Mutational analysis of a minibinder against a putative TetR-family regulator

A helical tryptophan was the most distinctive residue of the site studied here, its broad indole ring set among small and hydrophobic side chains. The target was a putative TetR-family transcriptional regulatory protein, possibly a single domain of it, and the binder was a helical miniprotein of 63 residues. All structures and binding effects below are model predictions, not experimental measurements.

Target sequence: MRADARKNYSHILTVAREVVTEHGADASMRDIARRAGVGLATLLRHFPTREALFEALLCTNLDALTQKADELETSNSPEEALVSWFREWMAFAQSYRGVVALMAAAHTNPDSALYASCAAVHSASTRLLLRAQAEGTARTDMNGDDLFGLMSALGWLVDLPSFAPRADHLAHIVTSAILTNPSSNGVKKATR

Starting binder sequence: SPEKERKRKKFQETLKQIPERMDAFFAYMADPKNRLDPKKKAKAEDELAEFLLKAFPELKKNN

Here is the predicted structure of the unmutated complex.
Amino acid sequence: MRADARKNYSHILTVAREVVTEHGADASMRDIARRAGVGLATLLRHFPTREALFEALLCTNLDALTQKADELETSNSPEEALVSWFREWMAFAQSYRGVVALMAAAHTNPDSALYASCAAVHSASTRLLLRAQAEGTARTDMNGDDLFGLMSALGWLVDLPSFAPRADHLAHIVTSAILTNPSSNGVKKATR
Amino acid sequence: SPEKERKRKKFQETLKQIPERMDAFFAYMADPKNRLDPKKKAKAEDELAEFLLKAFPELKKNN
Repeated sequence: MRADARKNYSHILTVAREVVTEHGADASMRDIARRAGVGLATLLRHFPTREALFEALLCTNLDALTQKADELETSNSPEEALVSWFREWMAFAQSYRGVVALMAAAHTNPDSALYASCAAVHSASTRLLLRAQAEGTARTDMNGDDLFGLMSALGWLVDLPSFAPRADHLAHIVTSAILTNPSSNGVKKATR
Repeated sequence: SPEKERKRKKFQETLKQIPERMDAFFAYMADPKNRLDPKKKAKAEDELAEFLLKAFPELKKNN
């Protein structure tokens, strides 16, 4: 992709993120083009469909999530990294309705535009778990696929209106059950 | 407390079941005959939600 086309691509994505945040899933392609200062034809050359645009937005968010996991791995204890990871995951899942179903479909389909980004999230979460297990702070009877399954369950659940307000509590429950020696993170206080 | 420890152990066993149940749900929804049928989709989603509610009993607002 040429440098000037890449600049348009990135700019359109930045504007699209803002419009989707303001208007949700009903965001208009024409509206996005107008706000980005490009013609609709130019927008459609980069993103032929709304689905393609949404997938590109999701890819950038998933890649940012992977980068966050990498930062947590190098700057936090294994326990803190897992807790922070679930919080980041829950916030992400709440910000993009239906994301878990899209990731599940993409995870096993190399032809999906999301495949590499989903694989990277899965790999990053697996490394955080393996590190905690190696240091003795996480249960050893689950693997990266199990962790990803739990992330999927929580992400799917908070898409439901009745559970969305409980995202932080759900993350706390699950991380407390994964960690062998959890510090108190809200509800439960340690007693001797 | 012994009661808190029993609840924690039971929940940890339930945690082992959740990934398998999610895999089964997504495998079911991967088939267009299920995903595109509004009744089958709604039933599968309701059953998954019910399972997860049982797995996280503190979410039922009991007490």

In the starting model, the binder met the target through its first and third helices. Binder F25, E45, L48, A49 and L52 surrounded the tryptophan, target W156, while binder F26 reached target V100, A101 and A104. Binder L15 and F56 lay against a hydrophobic stretch that included target L150, L154, I173 and V174, and binder Q12 and K16 met a polar target loop carrying R139 and D141. Each trial was built on, and compared with, the best design so far, termed the reference. All mutations were in the binder.

Trial 1. L52I/K61M was predicted to leave the design a stronger binder. L52 had rested against target W156 and L157, whereas I52 lay against A153 and W156. Isoleucine is as hydrophobic as leucine but branches closer to the backbone, which may have suited the space beside the small A153. K61 had only grazed target R166, and M61 made no lasting contact, so that mutation may have helped by removing a positive charge near an arginine. Binder L59 also exchanged target F163 for I173. Neither mutation could be credited alone, and both were carried forward in the new reference.

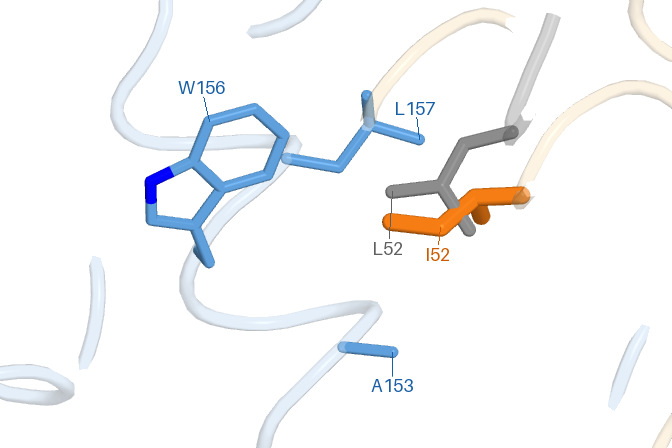
L52I beside target A153, W156 and L157, with the old side chain in gray, the new one in orange and target residues in blue. The close-ups each come from a single predicted structure, whose polar contacts are dashed; a bond that most other predictions lack is treated as absent in the text.

Trial 2. The expectation from modelling was that L15Y/L59Q greatly weakened binding. Y15 touched the same target residues as L15, namely M142, D146 and L150. L59 had lain against target L170 and I173 and formed a backbone hydrogen bond to R166, but Q59 kept none of these interactions. Binder R8 and Q12 also lost their contacts with target R139 and D141, respectively. Placing a polar amide against aliphatic side chains was a plausible cause, although the bulkier tyrosine may have contributed. The reference was retained.

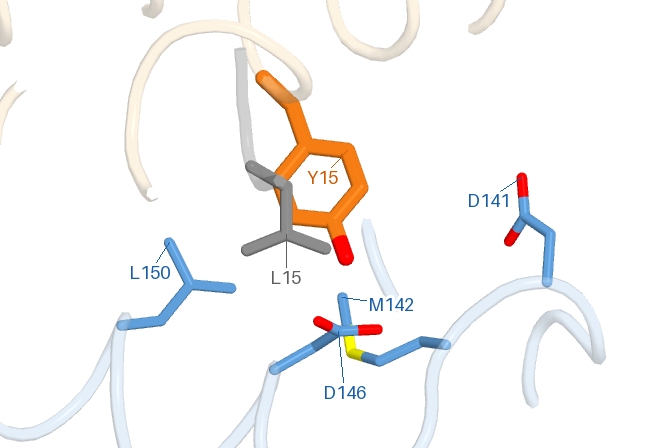
L15Y with target D141, M142, D146 and L150.

Trial 3. Applied to the reference, Q12H/F25D strongly disfavored binding in the prediction. Q12 had touched target D141, and F25 had rested on W156. The variant could not be placed reliably on the target, so its contacts could not be read. A short, charged aspartate is costly to strip of water and offers little surface to an indole, which made F25D a reasonable suspect, but its effect was not separated from that of Q12H. Both mutations were discarded.

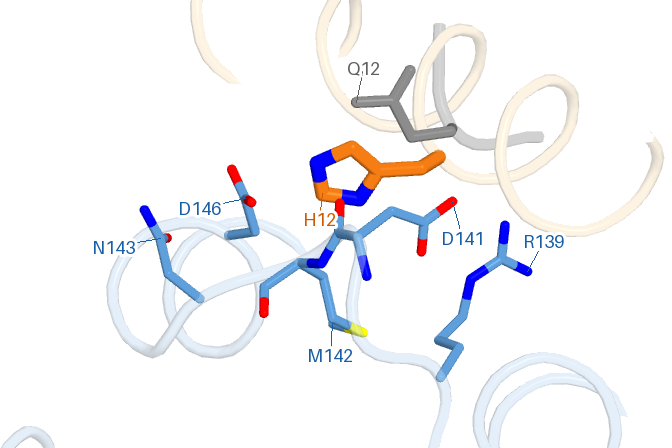
Q12H, with the variant laid onto the earlier design's pose, near target R139, D141, M142, N143 and D146.

Trial 4. S1G left the design an about equally good binder, as modelled. Neither serine nor glycine at the amino terminus made a persistent contact with the target, consistent with a position outside the interface. Binder M22 lost its contact with target S152 at no evident cost. The reference kept S1.

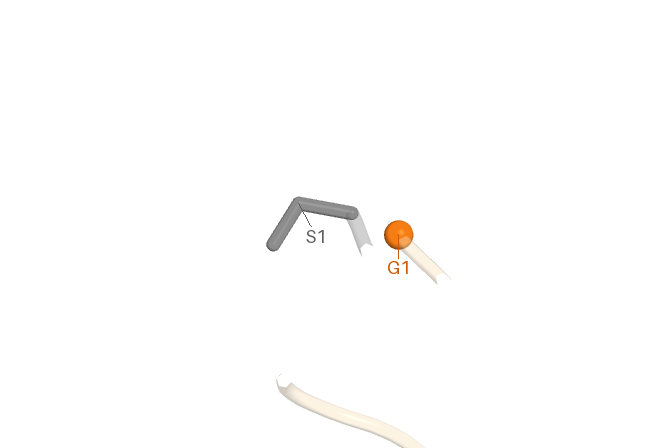
S1G, with no target residue close enough to be drawn.

Trial 5. F11K was expected to weaken binding. The F11 ring had lain against target R139 and A177, whereas K11 found no stable partner. Nearby, binder R8 lost its backbone hydrogen bond to R139, along with a close like-charge approach to that residue, and binder L15 lost target M142. An aromatic ring can cover both the flat face of an arginine and an alanine methyl group. Lysine offers no such surface and brings a charge that R139 would repel, which probably explained the decline. F11 was retained.

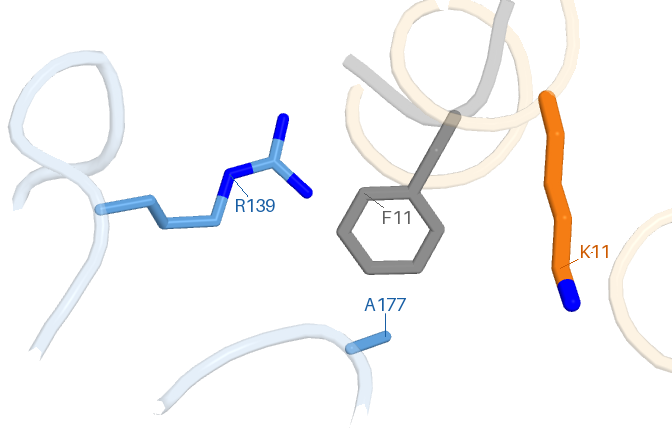
F11K with target R139 and A177.

Trial 6. Introduced into the reference, F11Y/I52G was computed to disfavor binding heavily. F11 had contacted target R139 and A177, and I52 had contacted A153 and W156, but the variant adopted no dependable binding arrangement. Tyrosine preserves the ring and adds only a hydroxyl, while glycine removes an entire hydrophobic side chain and tends to destabilize helices. I52G was therefore the likelier cause on chemical grounds, although this trial did not show that tyrosine was tolerated. Neither mutation was kept.

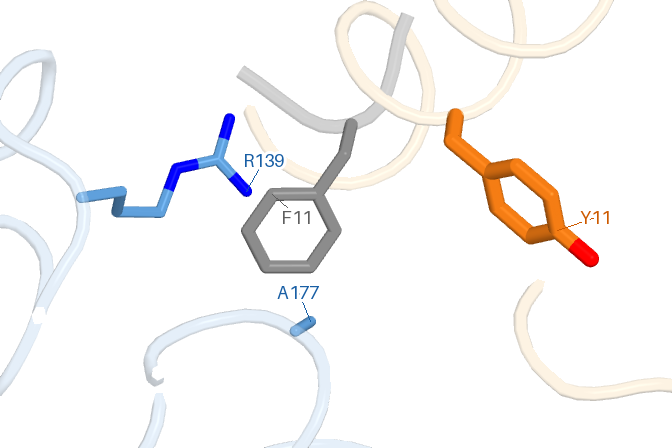
F11Y with target R139 and A177.

Trial 7. E45R left the design a much weaker binder in the prediction. E45 had lain against target W156, and with arginine in its place the binder no longer had a well-defined position on the target. The contacts did not explain so large an effect, since E45 had formed no salt bridge with the target and arginine often stacks well on tryptophan. The longer side chain may have been hard to accommodate, or the charge reversal may have disturbed the lysine-rich binder itself. The reference was unchanged.

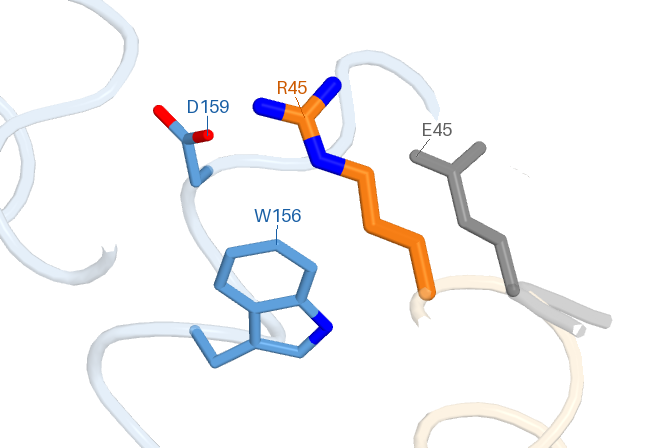
E45R with target W156 and D159.

Trial 8. Modelling suggested that F26N/L48I weakened binding substantially. F26 had spanned target V100, A101, A104 and W156, whereas N26 only brushed W156. I48 remained against W156, as L48 had been. Among the accompanying shifts, binder E45 moved from target W156 to L160, and binder L15 and I18 lost target M142 and G149, respectively. The small, polar asparagine apparently could not reach the nonpolar patch that the phenyl ring had covered, although a cost from L48I was not excluded. The pair was rejected.

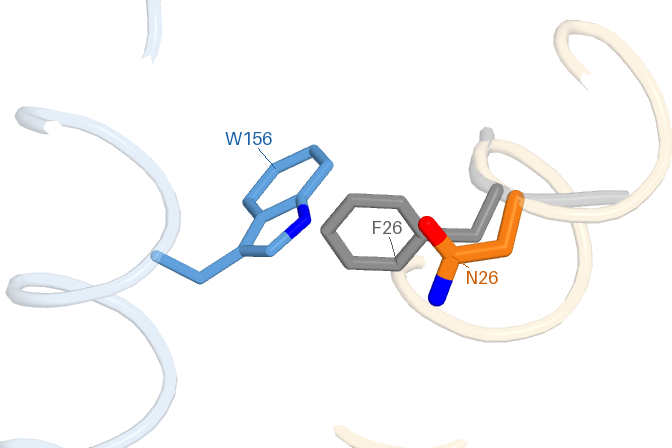
F26N beside target W156, with the old binder laid onto the new pose.

Trial 9. Applied to the reference, F25H was predicted to favor binding. H25 lay against target W156, as F25 had. Binder E45 gained a contact with target L160, while binder R8 lost its backbone hydrogen bond to R139 and binder M22 lost S152. These changes did not clearly account for the gain. Histidine retains a flat ring but is smaller and more polar, which may have suited a position at the rim of the interface. Unlike the aspartate of trial 3, it could also stack on the indole while remaining uncharged. F25H was carried forward in the new reference.

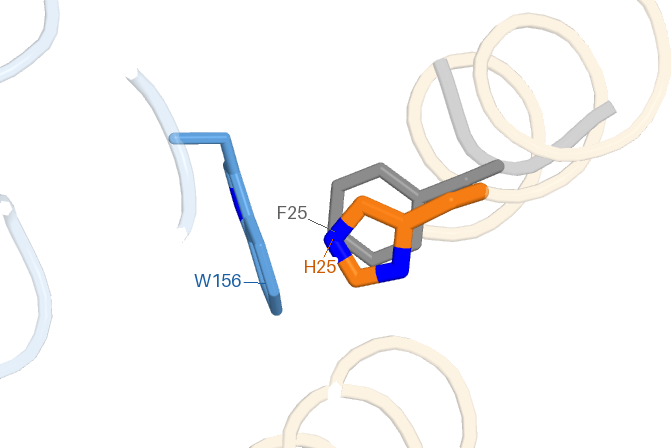
F25H with target W156.

Trial 10. L48F left the design a binder of about equal predicted strength. Both leucine and phenylalanine rested on target W156. Binder M22 shifted from target W156 to S152, and binder I52 gained L157. The larger ring seemed to be accommodated with some local rearrangement, but it reached no additional target residue. The reference kept L48.

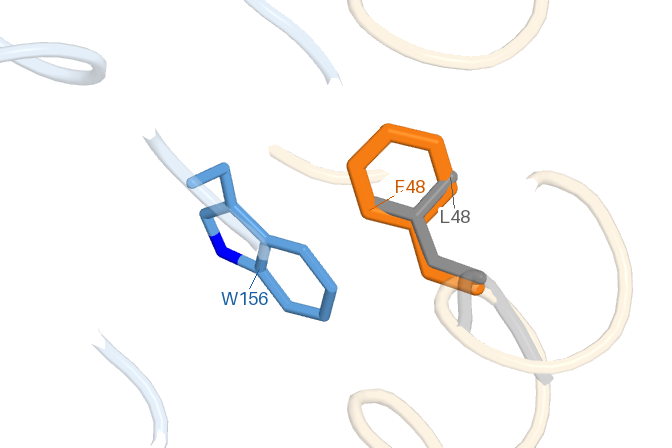
L48F with target W156.

Trial 11. The expectation was that F11N/I18F sharply weakened binding. N11 formed a hydrogen bond to target R139 but lacked the nonpolar contacts that F11 had made with R139 and A177. F18 added target L150 to the G149 and A153 already touched by I18, while the intervening binder L15 lost M142 and D146. As in trial 5, loss of the ring at position 11 may have been costly, and the larger F18 may also have displaced the helix. The new hydrogen bond and added contacts evidently did not compensate, and neither mutation was adopted.

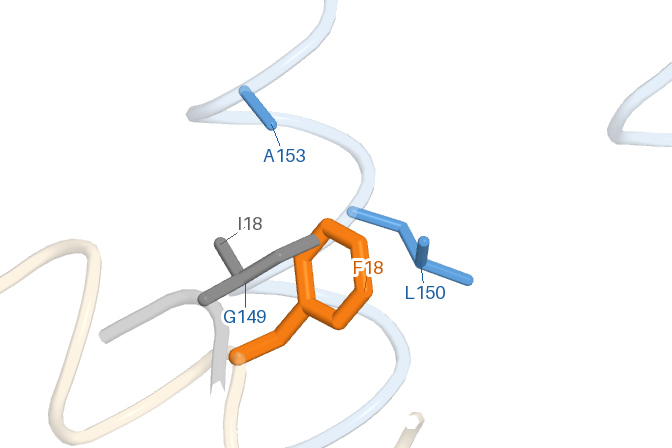
I18F with target G149, L150 and A153.

Trial 12. In the reference background, L48M was approximately binding-neutral in the model. M48 took over the contact of L48 with target W156. Binder R8 regained its backbone hydrogen bond to target R139, and binder M22 and I52 gained S152 and L157, without a clear benefit. Together with trial 10, this suggested that position 48 accepted hydrophobic side chains of varied shape. L48 was again retained.

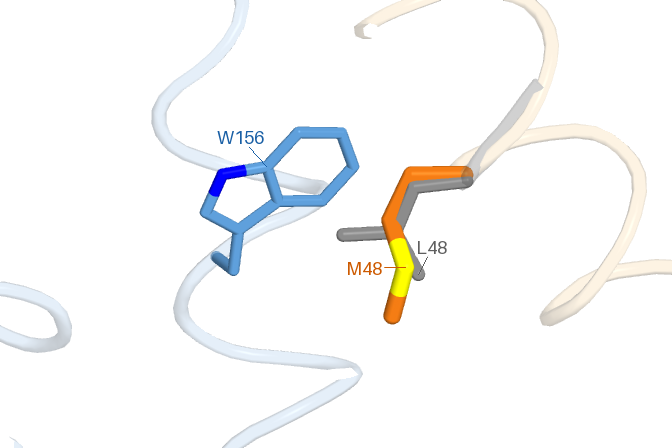
L48M with target W156.

Trial 13. L15F/I18V was computed to leave the design a weaker binder. F15 kept the contacts of L15 with target M142, D146 and L150 and extended to R139 and D141. V18 kept target G149 but exchanged A153 for L150. Binder K16 gained a hydrogen bond to the backbone of target D141, and binder I52 gained L157. Farther along the interface, however, binder H25 lost W156 and binder E45 lost L160. Added bulk at position 15, reduced bulk at position 18, or both may have tilted the first helix away from the tryptophan. The reference was retained.

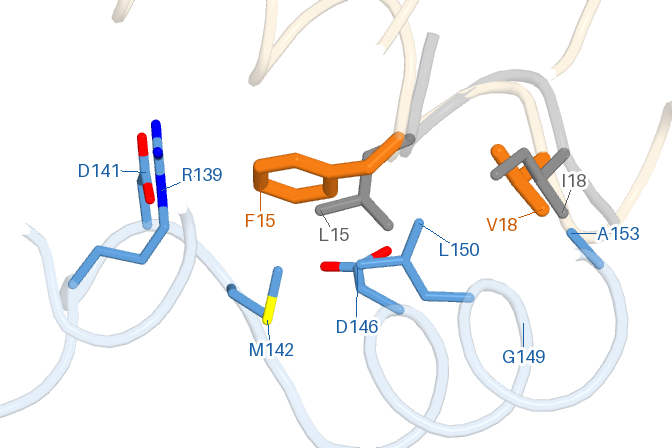
L15F/I18V with target R139, D141, M142, D146, G149, L150 and A153.

Trial 14. The prediction was that E45D/A49L left binding essentially unchanged. The shorter D45 stayed against target W156 but no longer reached L160, while L49 added W156 to the F163 contact made by A49. Elsewhere, binder F56 lost target I173 and V174, and binder I18 lost A153, whereas R8 and M22 regained R139 and S152. Gains and losses may have offset one another. In contrast to arginine, a second acidic residue was tolerated at position 45, at least alongside L49. The pair was not carried forward.

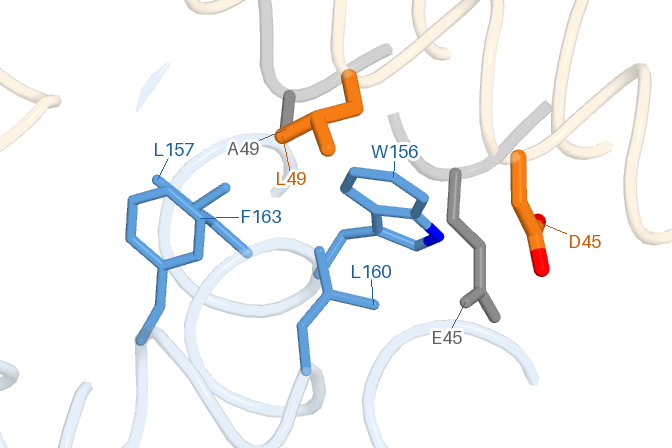
E45D/A49L with target W156, L157, L160 and F163.

Trial 15. Applied to the reference, K4P was predicted to be roughly binding-neutral. Neither residue engaged the target consistently, and the other contacts were unchanged. Proline usually disrupts a helix but is often accepted in its first turn, which probably applied here. The reference kept K4.

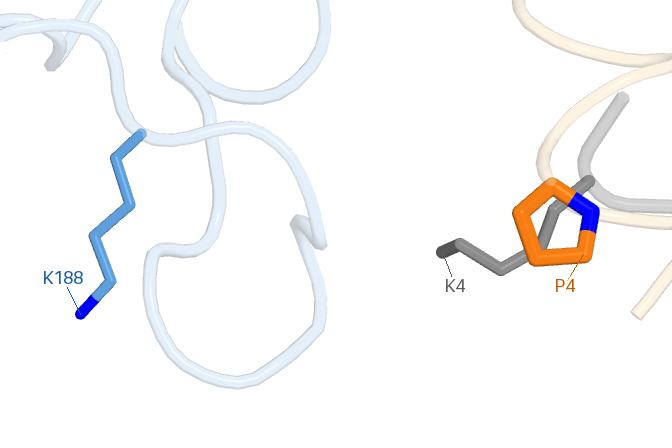
K4P with target K188.

Trial 16. F56M left the design a stronger binder, according to the prediction. F56 had contacted target L150, I173 and V174, whereas M56 kept L150 and V174 and reached L154 in place of I173. Binder I52 and L53 both gained target L157, and binder K60 gained I173. On the first helix, Q12 and L15 lost contacts with target D141 and M142, and R8 moved away from the like charge of R139. The flexible, unbranched methionine may have fitted among the aliphatic side chains better than a rigid ring, allowing the third helix to settle more closely. F56M was carried forward.

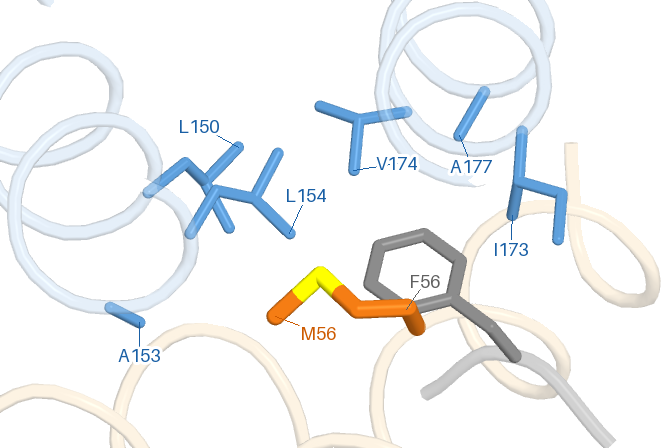
F56M with target L150, A153, L154, I173, V174 and A177.

The best design overall was that of trial 16, which carried F25H/L52I/F56M/K61M. It was predicted to bind far better than the starting design, and its interface was modelled with confidence.

Final binder sequence: SPEKERKRKKFQETLKQIPERMDAHFAYMADPKNRLDPKKKAKAEDELAEFILKAMPELKMNN

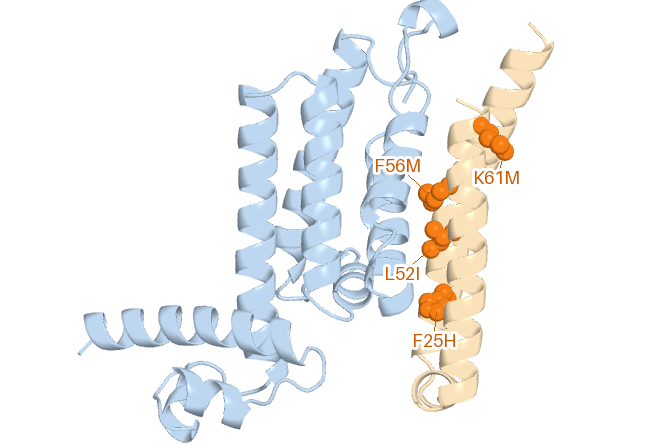
The whole final complex, with the target in pale blue, the binder in pale orange and the side chains that differ from the start as orange spheres.

Taken together, the predictions favored a largely nonpolar binder surface around target W156, formed by M22, H25, F26, E45, L48 and I52. Histidine was preferred to phenylalanine at position 25, and leucine, methionine and phenylalanine served about equally at position 48. Position 26 appeared to need a large hydrophobic side chain to cover target V100, A101 and A104. On the third helix, the favored design placed isoleucine at position 52 against target A153, W156 and L157, and a flexible methionine at position 56 among L150, L154 and V174. Toward the polar loop, it kept F11 against target R139 and A177 and L15 against D146 and L150, with binder Q12 and N63 supplying hydrogen bonds to D141 and R139, respectively.

The predictions argued most directly against lysine at position 11 and arginine at position 45, where an acidic residue was the safer choice. On the weaker evidence of paired mutations, they also disfavored small polar residues at positions 11 and 26, aspartate at 25, glycine at 52, glutamine at 59 and aromatic bulk at 15 or 18. Extra contacts or hydrogen bonds alone did not ensure better predicted binding, and the modelled gains came instead from modest changes in side-chain shape and polarity that preserved coverage of W156 and the adjoining hydrophobic surface.